Scientist: The surface this antibody Fv covers, on an alpha/beta hydrolase from Bacillaceae, takes in the end of a helix, the loop after it, and neighbouring strands and loops.

The target sequence is: MRIEKYKVETPKGTLQYNISGNGKPNIVLINGGSGPIEGWMKILPAISESSSVFSYNRFGVAGSDKPKESQDGFNIVNTLREALTSVGFKPPFLLAGHS

The starting binder is: VH: DVQLQESGPSLVKPSQTLSLTCSVTGDSFRPQARSWIRKFPGNRLEYMGYVTYGGRTTYNPSLKSRISITRDTSKNQYYLDLNSVTTEDTATYYCANANLDYWGQGTLVTVSA VL: DIVLTQSPATLSVTPGNSVSLSCRASQSVEDYLHWYQQKSHESPRLLIKYASTRASGIPSRFRGRGRGTRFRLSINSVETEDFGMYFCQQDYGDFDTFGGGTKLEIK

Modelled complex:
Amino acid sequence: MRIEKYKVETPKGTLQYNISGNGKPNIVLINGGSGPIEGWMKILPAISESSSVFSYNRFGVAGSDKPKESQDGFNIVNTLREALTSVGFKPPFLLAGHS
Amino acid sequence: DVQLQESGPSLVKPSQTLSLTCSVTGDSFRPQARSWIRKFPGNRLEYMGYVTYGGRTTYNPSLKSRISITRDTSKNQYYLDLNSVTTEDTATYYCANANLDYWGQGTLVTVSA
Amino acid sequence: DIVLTQSPATLSVTPGNSVSLSCRASQSVEDYLHWYQQKSHESPRLLIKYASTRASGIPSRFRGRGRGTRFRLSINSVETEDFGMYFCQQDYGDFDTFGGGTKLEIK
Repeated sequence: MRIEKYKVETPKGTLQYNISGNGKPNIVLINGGSGPIEGWMKILPAISESSSVFSYNRFGVAGSDKPKESQDGFNIVNTLREALTSVGFKPPFLLAGHS
Repeated sequence: DVQLQESGPSLVKPSQTLSLTCSVTGDSFRPQARSWIRKFPGNRLEYMGYVTYGGRTTYNPSLKSRISITRDTSKNQYYLDLNSVTTEDTATYYCANANLDYWGQGTLVTVSA
Repeated sequence: DIVLTQSPATLSVTPGNSVSLSCRASQSVEDYLHWYQQKSHESPRLLIKYASTRASGIPSRFRGRGRGTRFRLSINSVETEDFGMYFCQQDYGDFDTFGGGTKLEIK
């Protein structure tokens, strides 16, 4: 299965992302470490049937830019918020993650 | 720096379709969602909707039956069509980034017989 | 719809004095509240994002605060280029809305 990927510019660099589905709630998938978008392939069809689902490659992963600063929690959250806003993916969010 | 430029007719007759183009330059071909906003006489702003780079749209419910927002990624252009206009659609129309951090210059469209 | 109510509708101020503008949301928008300036014959210009973060290039005399339903924009020592319209905008939930604006004019 191929997942279409797009890019969004943030103040800290360009991130690669996917949005699947067009329902509610808006779900944000949080990759742990160096996990790419494709790590969600098995669940994405099911959850996107009734929800909108955003997933992305963190800096240093796949087609996203290399990080220009440390990737602490504050920097990661701020970058993610900028990306979500720039692509029109609005709160409230359900967050789901793995490590 | 990104530059957004609205273009299209400045006068549209009632019942016709208002069609505008937003041309984006200086963006280094980076995909983003783009929004359309209008300002009525009397300084009231109304968010109209947006389209993502992938073509997904969200529209203001008050306009949903009349509005279409599309894009041509090869030209980095974004389009607004508003059907069945009335004089109440007279406004200055802006395109902007979806996070509204940068706006075009705006174009005044008058709807009049 | 999330309604944003701005007050006052008009503020008259002598340059050098400070002002505070209010924006109230009909329901919580967390910190998804942004402030814009629009001068005559210009496009809106982003001043403050996420309630309190100044946009790039915005002078430090502009300060935002608030969370939830009540927000303020302060302008310390108003300069002559600051006169114009000020709008709040929220992007929480299904679609954006704007406040009705506050006109800042010379006293």

How do they fit together?

Colleague: H: and L: mark the binder's heavy and light chains, target residues have no prefix, and numbering is sequential along each chain. The heavy chain reaches from strand residues Y6, K7, E9 and I19 to the helix end around S86. The light chain meets R81, E82 and T85 on the helix, and K24, K90, P91 and P92 in loops. All structures and changes in binding here are computed predictions, not laboratory measurements.

Scientist: Call the best design so far the template. What does H:A98S do to it?

Colleague: It is predicted to be tolerated, with no real gain, so the template stays. In CDR-H3, alanine only grazes the helix end, whereas serine hydrogen-bonds to the backbone of T85 and S86. Losing the H:R30 salt bridge to E9 and the H:A33 backbone bond to S86 may offset that.

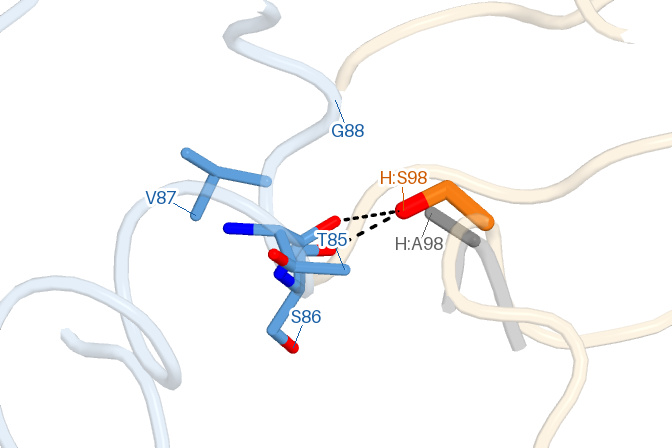
H:A98S beside T85 and S86, with the old side chain gray, the new one orange and target residues blue. These views use one predicted model apiece and draw its polar contacts as dashes; some don't hold up in repeat predictions, and the text doesn't count them.

Scientist: What about H:R30V, H:R56G and L:Y50R together?

Colleague: They are predicted to be severely damaging. In the template, H:R30 pairs with E9, H:R56 touches I19 and bonds to the G21 backbone, and L:Y50 lies against R81 while bonding to T85. No reliable pose emerges for this design, so its contacts are unknown.

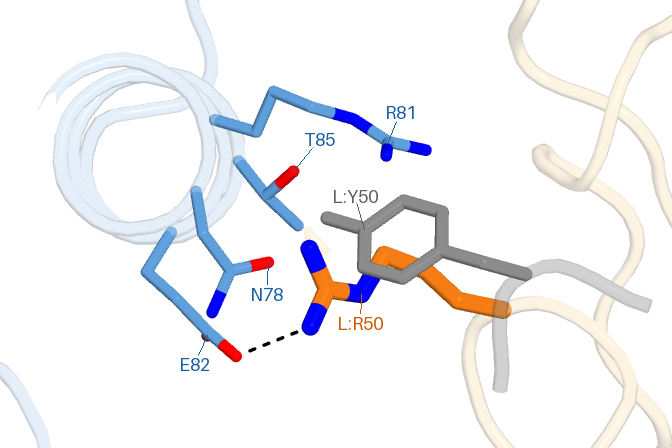
L:Y50R with R81, E82 and T85.

Scientist: And H:Y53I, H:R56M and L:Y92F?

Colleague: That design is predicted to be damaging. In CDR-H2, isoleucine gives up the tyrosine's contact with Y6, and methionine trades I19 and G21 for N22 and F89. In CDR-L3, phenylalanine merely brushes P91, where tyrosine rests on both P91 and P92. Reduced aromatic packing may contribute.

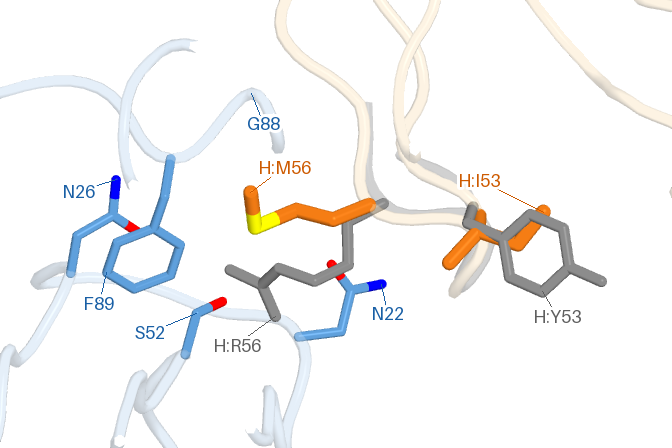
H:R56M and H:Y53I with N22, G88 and F89, the old binder overlaid on the new pose.

Scientist: How do H:T52S, H:Y53A and H:G54R fare?

Colleague: They are predicted to be strongly advantageous, and all enter the template. Glycine hardly reaches Y6, but arginine lies against Y6 and I19 and hydrogen-bonds to N22 and the backbone of I19 and G21. H:A53 still touches Y6, while H:S52 loses threonine's marginal contact with V87. Arginine's long stem and polar tip plausibly suit this mix of hydrophobic side chains and exposed backbone, though its share cannot be separated from the others.

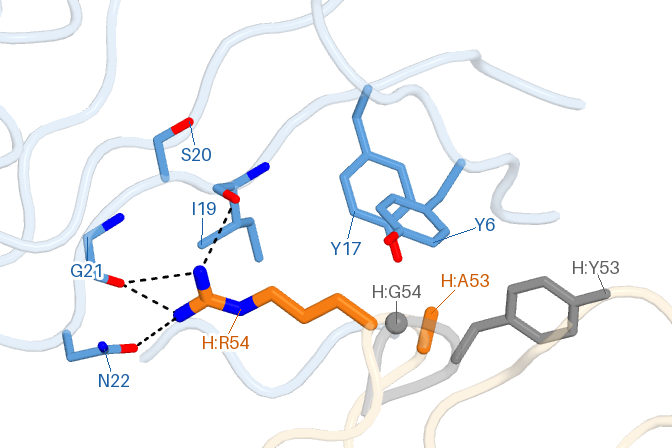
H:G54R and H:Y53A with Y6, I19, G21 and N22.

Scientist: What happens with H:N99P?

Colleague: Proline is predicted to be advantageous and is carried forward. It keeps this CDR-H3 position against T85 but drops asparagine's hydrogen bond to S86, which now bonds with H:Q32 and the H:A33 backbone. H:Y50 also shifts its packing from G88 to K90, and H:A53 leaves Y6. The rigid ring may help the neighbouring loops settle around the helix end.

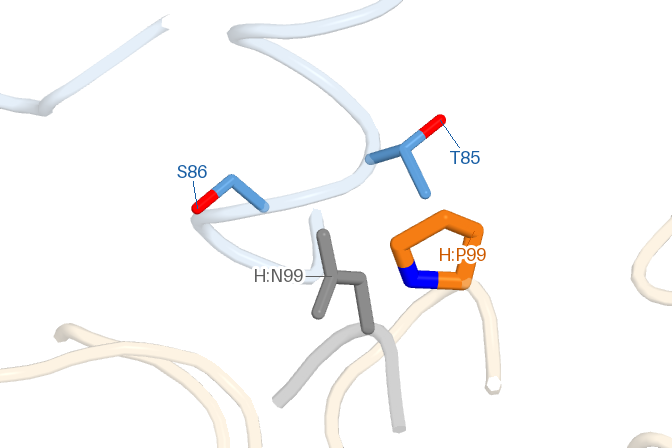
H:N99P beside T85 and S86.

Scientist: What of H:F29I, L:D91N and L:G93N?

Colleague: The combination is predicted to be damaging. Neither residue at H:29 holds onto the target, and L:91 stays marginal. L:G93 bonds backbone to backbone with P91; asparagine loses that bond, and L:Y92 leaves P92. Glycine may permit a loop shape that larger residues disfavor.

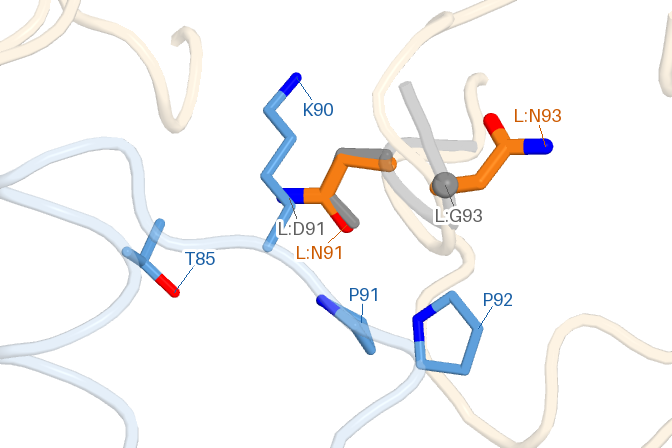
L:G93N and L:D91N with T85, K90, P91 and P92.

Scientist: And H:Y50R alone?

Colleague: It is predicted to be tolerated, leaving the template unchanged. The CDR-H2 tyrosine bonds to the G88 backbone and leans on K90. Arginine loses the bond and brings positive charge near K90, but still packs there, and L:D91 gains a backbone hydrogen bond to that lysine. These effects may roughly cancel.

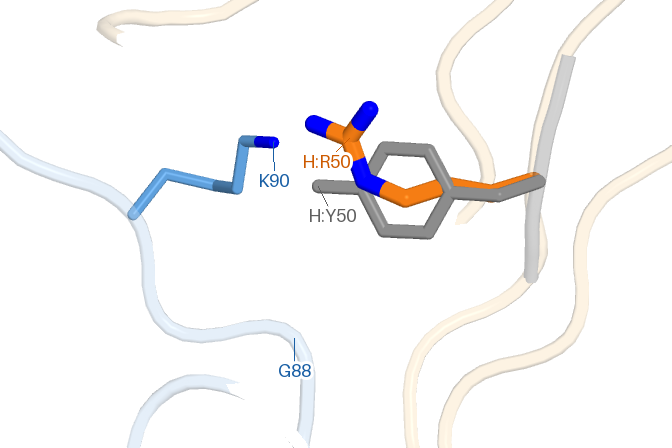
H:Y50R beside G88 and K90.

Scientist: What does H:S28H do?

Colleague: This mutation is predicted to be tolerated too, and is not kept. In CDR-H1, histidine rests against E9, which serine scarcely reaches, but the H:Q32 bond to S86 disappears. An added contact need not mean a net gain.

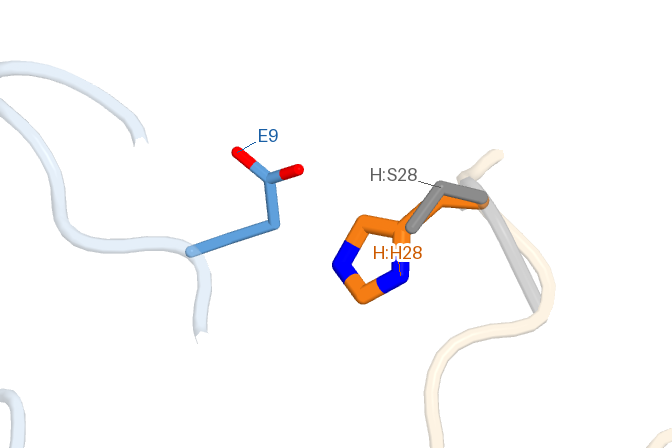
H:S28H beside E9.

Scientist: How about H:Y50N, H:A53S and L:Y50N?

Colleague: Together they are predicted to be very damaging. H:N50 lets go of G88 and K90. In the current template H:A53 touches V87 and bonds to its backbone, whereas serine only skims Y17. L:N50 stays against R81 and bonds to it, but loses T85. Small polar residues probably cannot match the tyrosines' reach, though any of these mutations could contribute.

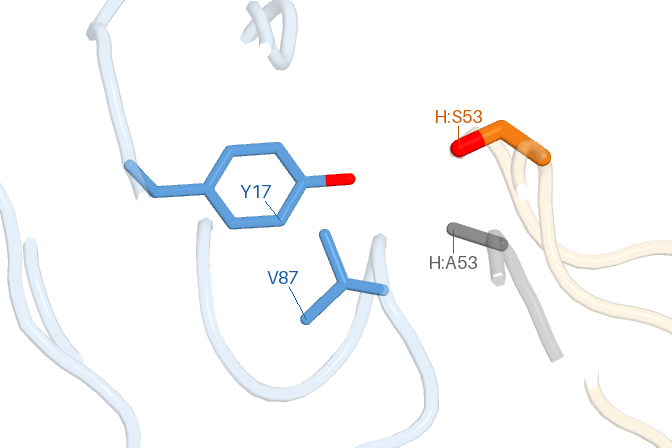
H:A53S with Y17 and V87.

Scientist: And H:A33G?

Colleague: Removing that methyl group is predicted to be severely damaging. Like alanine, glycine makes a backbone hydrogen bond to S86, but nearby H:Q32 loses S86, H:Y50 leaves K90, and H:A53 loses its bond to V87. A more flexible CDR-H1 may unsettle its neighbours.

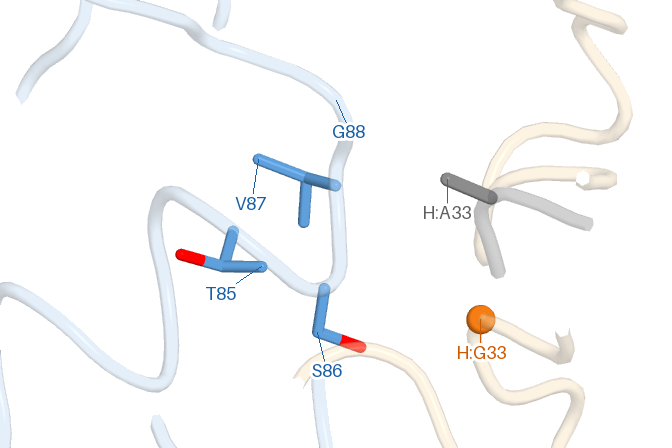
H:A33G with T85, S86, V87 and G88.

Scientist: What comes of H:R30H, H:Y50E and L:Y32L?

Colleague: The set is predicted to be highly damaging. It replaces the arginine paired with E9, the heavy-chain tyrosine at G88 and K90, and the CDR-L1 ring on P91. The modelled complex is too uncertain to show what takes their place.

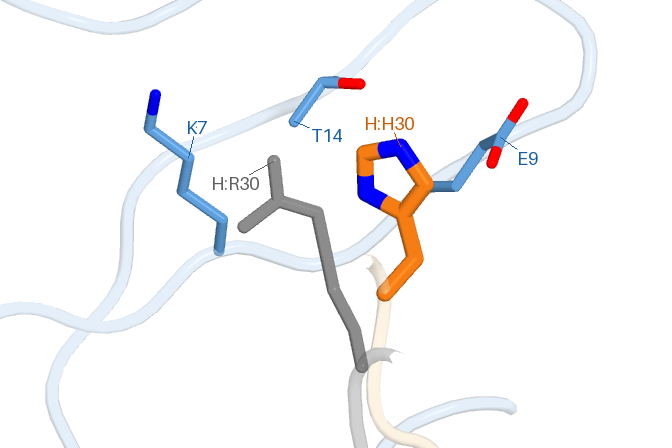
H:R30H with K7, E9 and T14.

Scientist: And H:Y50H, H:R54T and L:Y32D?

Colleague: These are also predicted to be severely damaging, again without a trustworthy pose. The same tyrosines go, along with H:R54, which in this template covers Y6 and I19 and bonds to Y17. Threonine is probably too short for that role, and aspartate seems a poor partner for proline, but neither is examined alone.

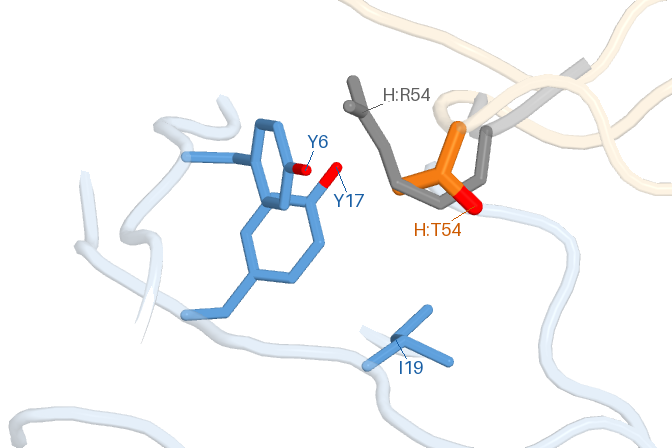
H:R54T with Y6, Y17 and I19.

Scientist: What about H:Y50D by itself?

Colleague: Aspartate is predicted to be damaging. It forms a salt bridge with K90, but gives up tyrosine's packing there and its bond to G88. H:R54 and H:R56 also lose bonds to Y17 and the N22 backbone, respectively. Since arginine is tolerated here, enough bulk to lie along K90 seems to matter more than opposite charge.

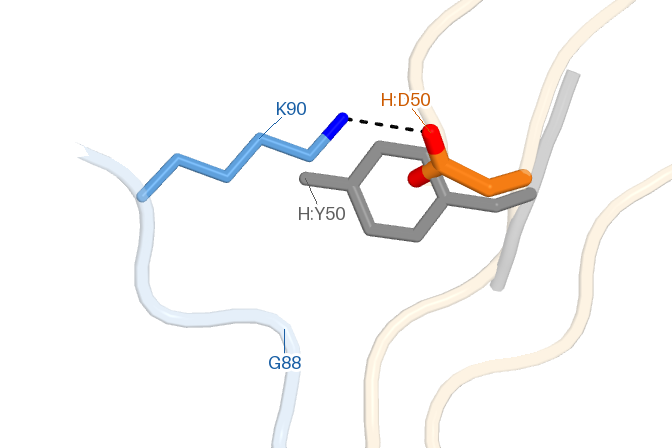
H:Y50D beside G88 and K90.

Scientist: How does the design with H:S28F, H:R56W and L:G93R fare?

Colleague: Its mutations are predicted to be damaging. Phenylalanine makes fuller contact with E9, and tryptophan exchanges arginine's hold on N22 for I19 and F89. L:R93 loses the backbone bond to P91, as asparagine does. The added hydrophobic contact apparently fails to repay the lost hydrogen bonds.

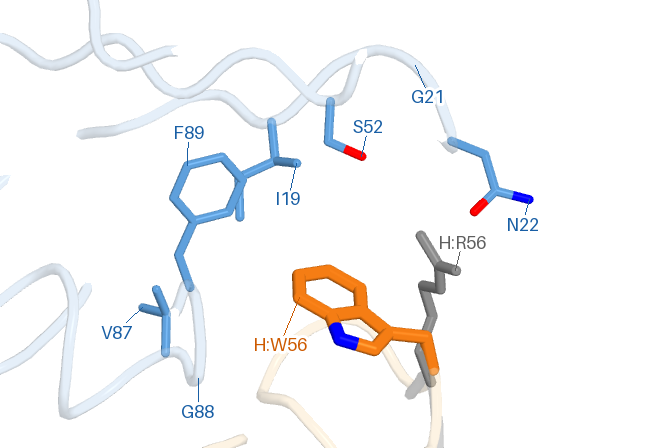
H:R56W with I19, N22 and F89.

Scientist: And H:R30M, H:A33Y and L:Y92M?

Colleague: They are predicted to be very damaging. H:M30 spreads over K7, V8, E9 and T14 but cannot form arginine's salt bridge. H:Y33 keeps the S86 backbone bond and adds contact with G88, while L:M92 still covers both prolines. Hydrogen bonds from H:Q32, H:Y50 and H:R56 vanish, perhaps because the larger residue at H:33 crowds its neighbours.

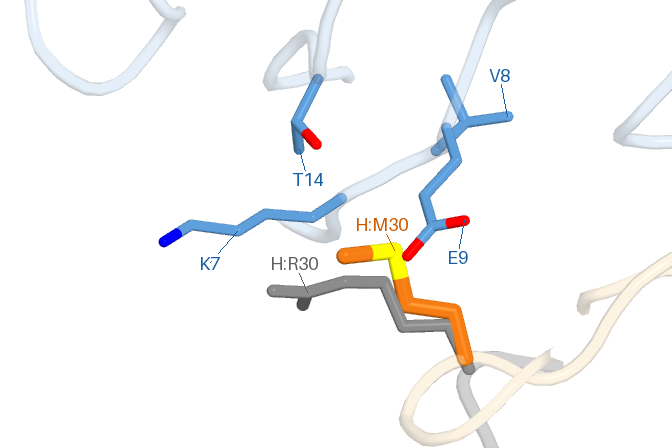
H:R30M with K7, V8, E9 and T14.

Scientist: What does L:D94I do?

Colleague: On its own it is predicted to be severely damaging. The CDR-L3 aspartate forms a salt bridge with K24, while isoleucine only grazes K90, and the adjacent L:G93 bond to P91 also goes. The charge pair likely anchors this loop.

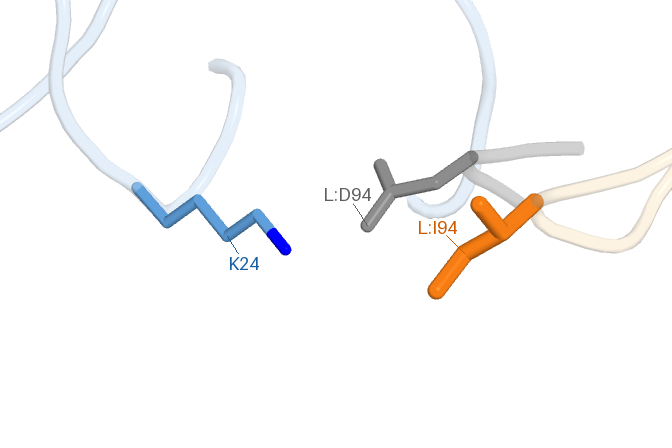
L:D94I beside K24.

Scientist: Which design is best overall?

Colleague: The template carrying H:T52S, H:Y53A, H:G54R and H:N99P. Relative to the start, these are predicted to be strongly advantageous, and the interface is modelled with confidence.

Its sequence is: VH: DVQLQESGPSLVKPSQTLSLTCSVTGDSFRPQARSWIRKFPGNRLEYMGYVSARGRTTYNPSLKSRISITRDTSKNQYYLDLNSVTTEDTATYYCANAPLDYWGQGTLVTVSA VL: DIVLTQSPATLSVTPGNSVSLSCRASQSVEDYLHWYQQKSHESPRLLIKYASTRASGIPSRFRGRGRGTRFRLSINSVETEDFGMYFCQQDYGDFDTFGGGTKLEIK

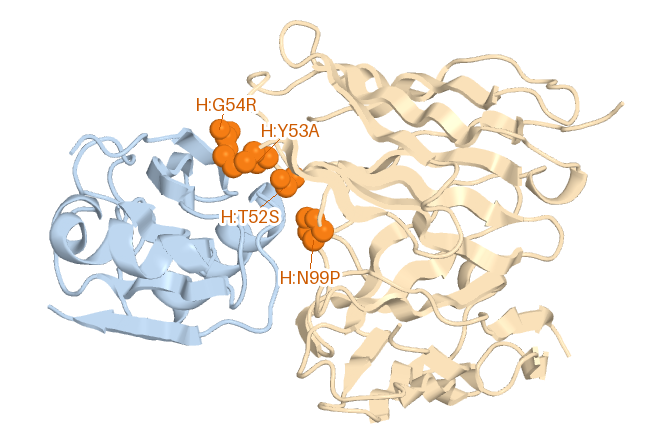
The whole final complex, with the target pale blue, the binder pale orange and side chains that differ from the start as orange spheres.

Scientist: So what does this target want from a binder?

Colleague: Over the strands, the predictions favor a long arginine at H:54 against Y6, Y17 and I19, accompanied by small residues at H:52 and H:53. At the helix end they favor proline at H:99 and alanine at H:33. Beside K90, H:50 does best with a large side chain, tyrosine or arginine, while K24 calls for the acidic L:D94.

With less certainty, because they change only in groups, the predictions support keeping H:R30 at E9, H:R56 at N22, L:G93 at P91, and the light-chain tyrosines on R81, P91 and P92. They disfavor glycine at H:33, a hydrophobic replacement for L:D94, and giving up the packing at H:50 for a salt bridge.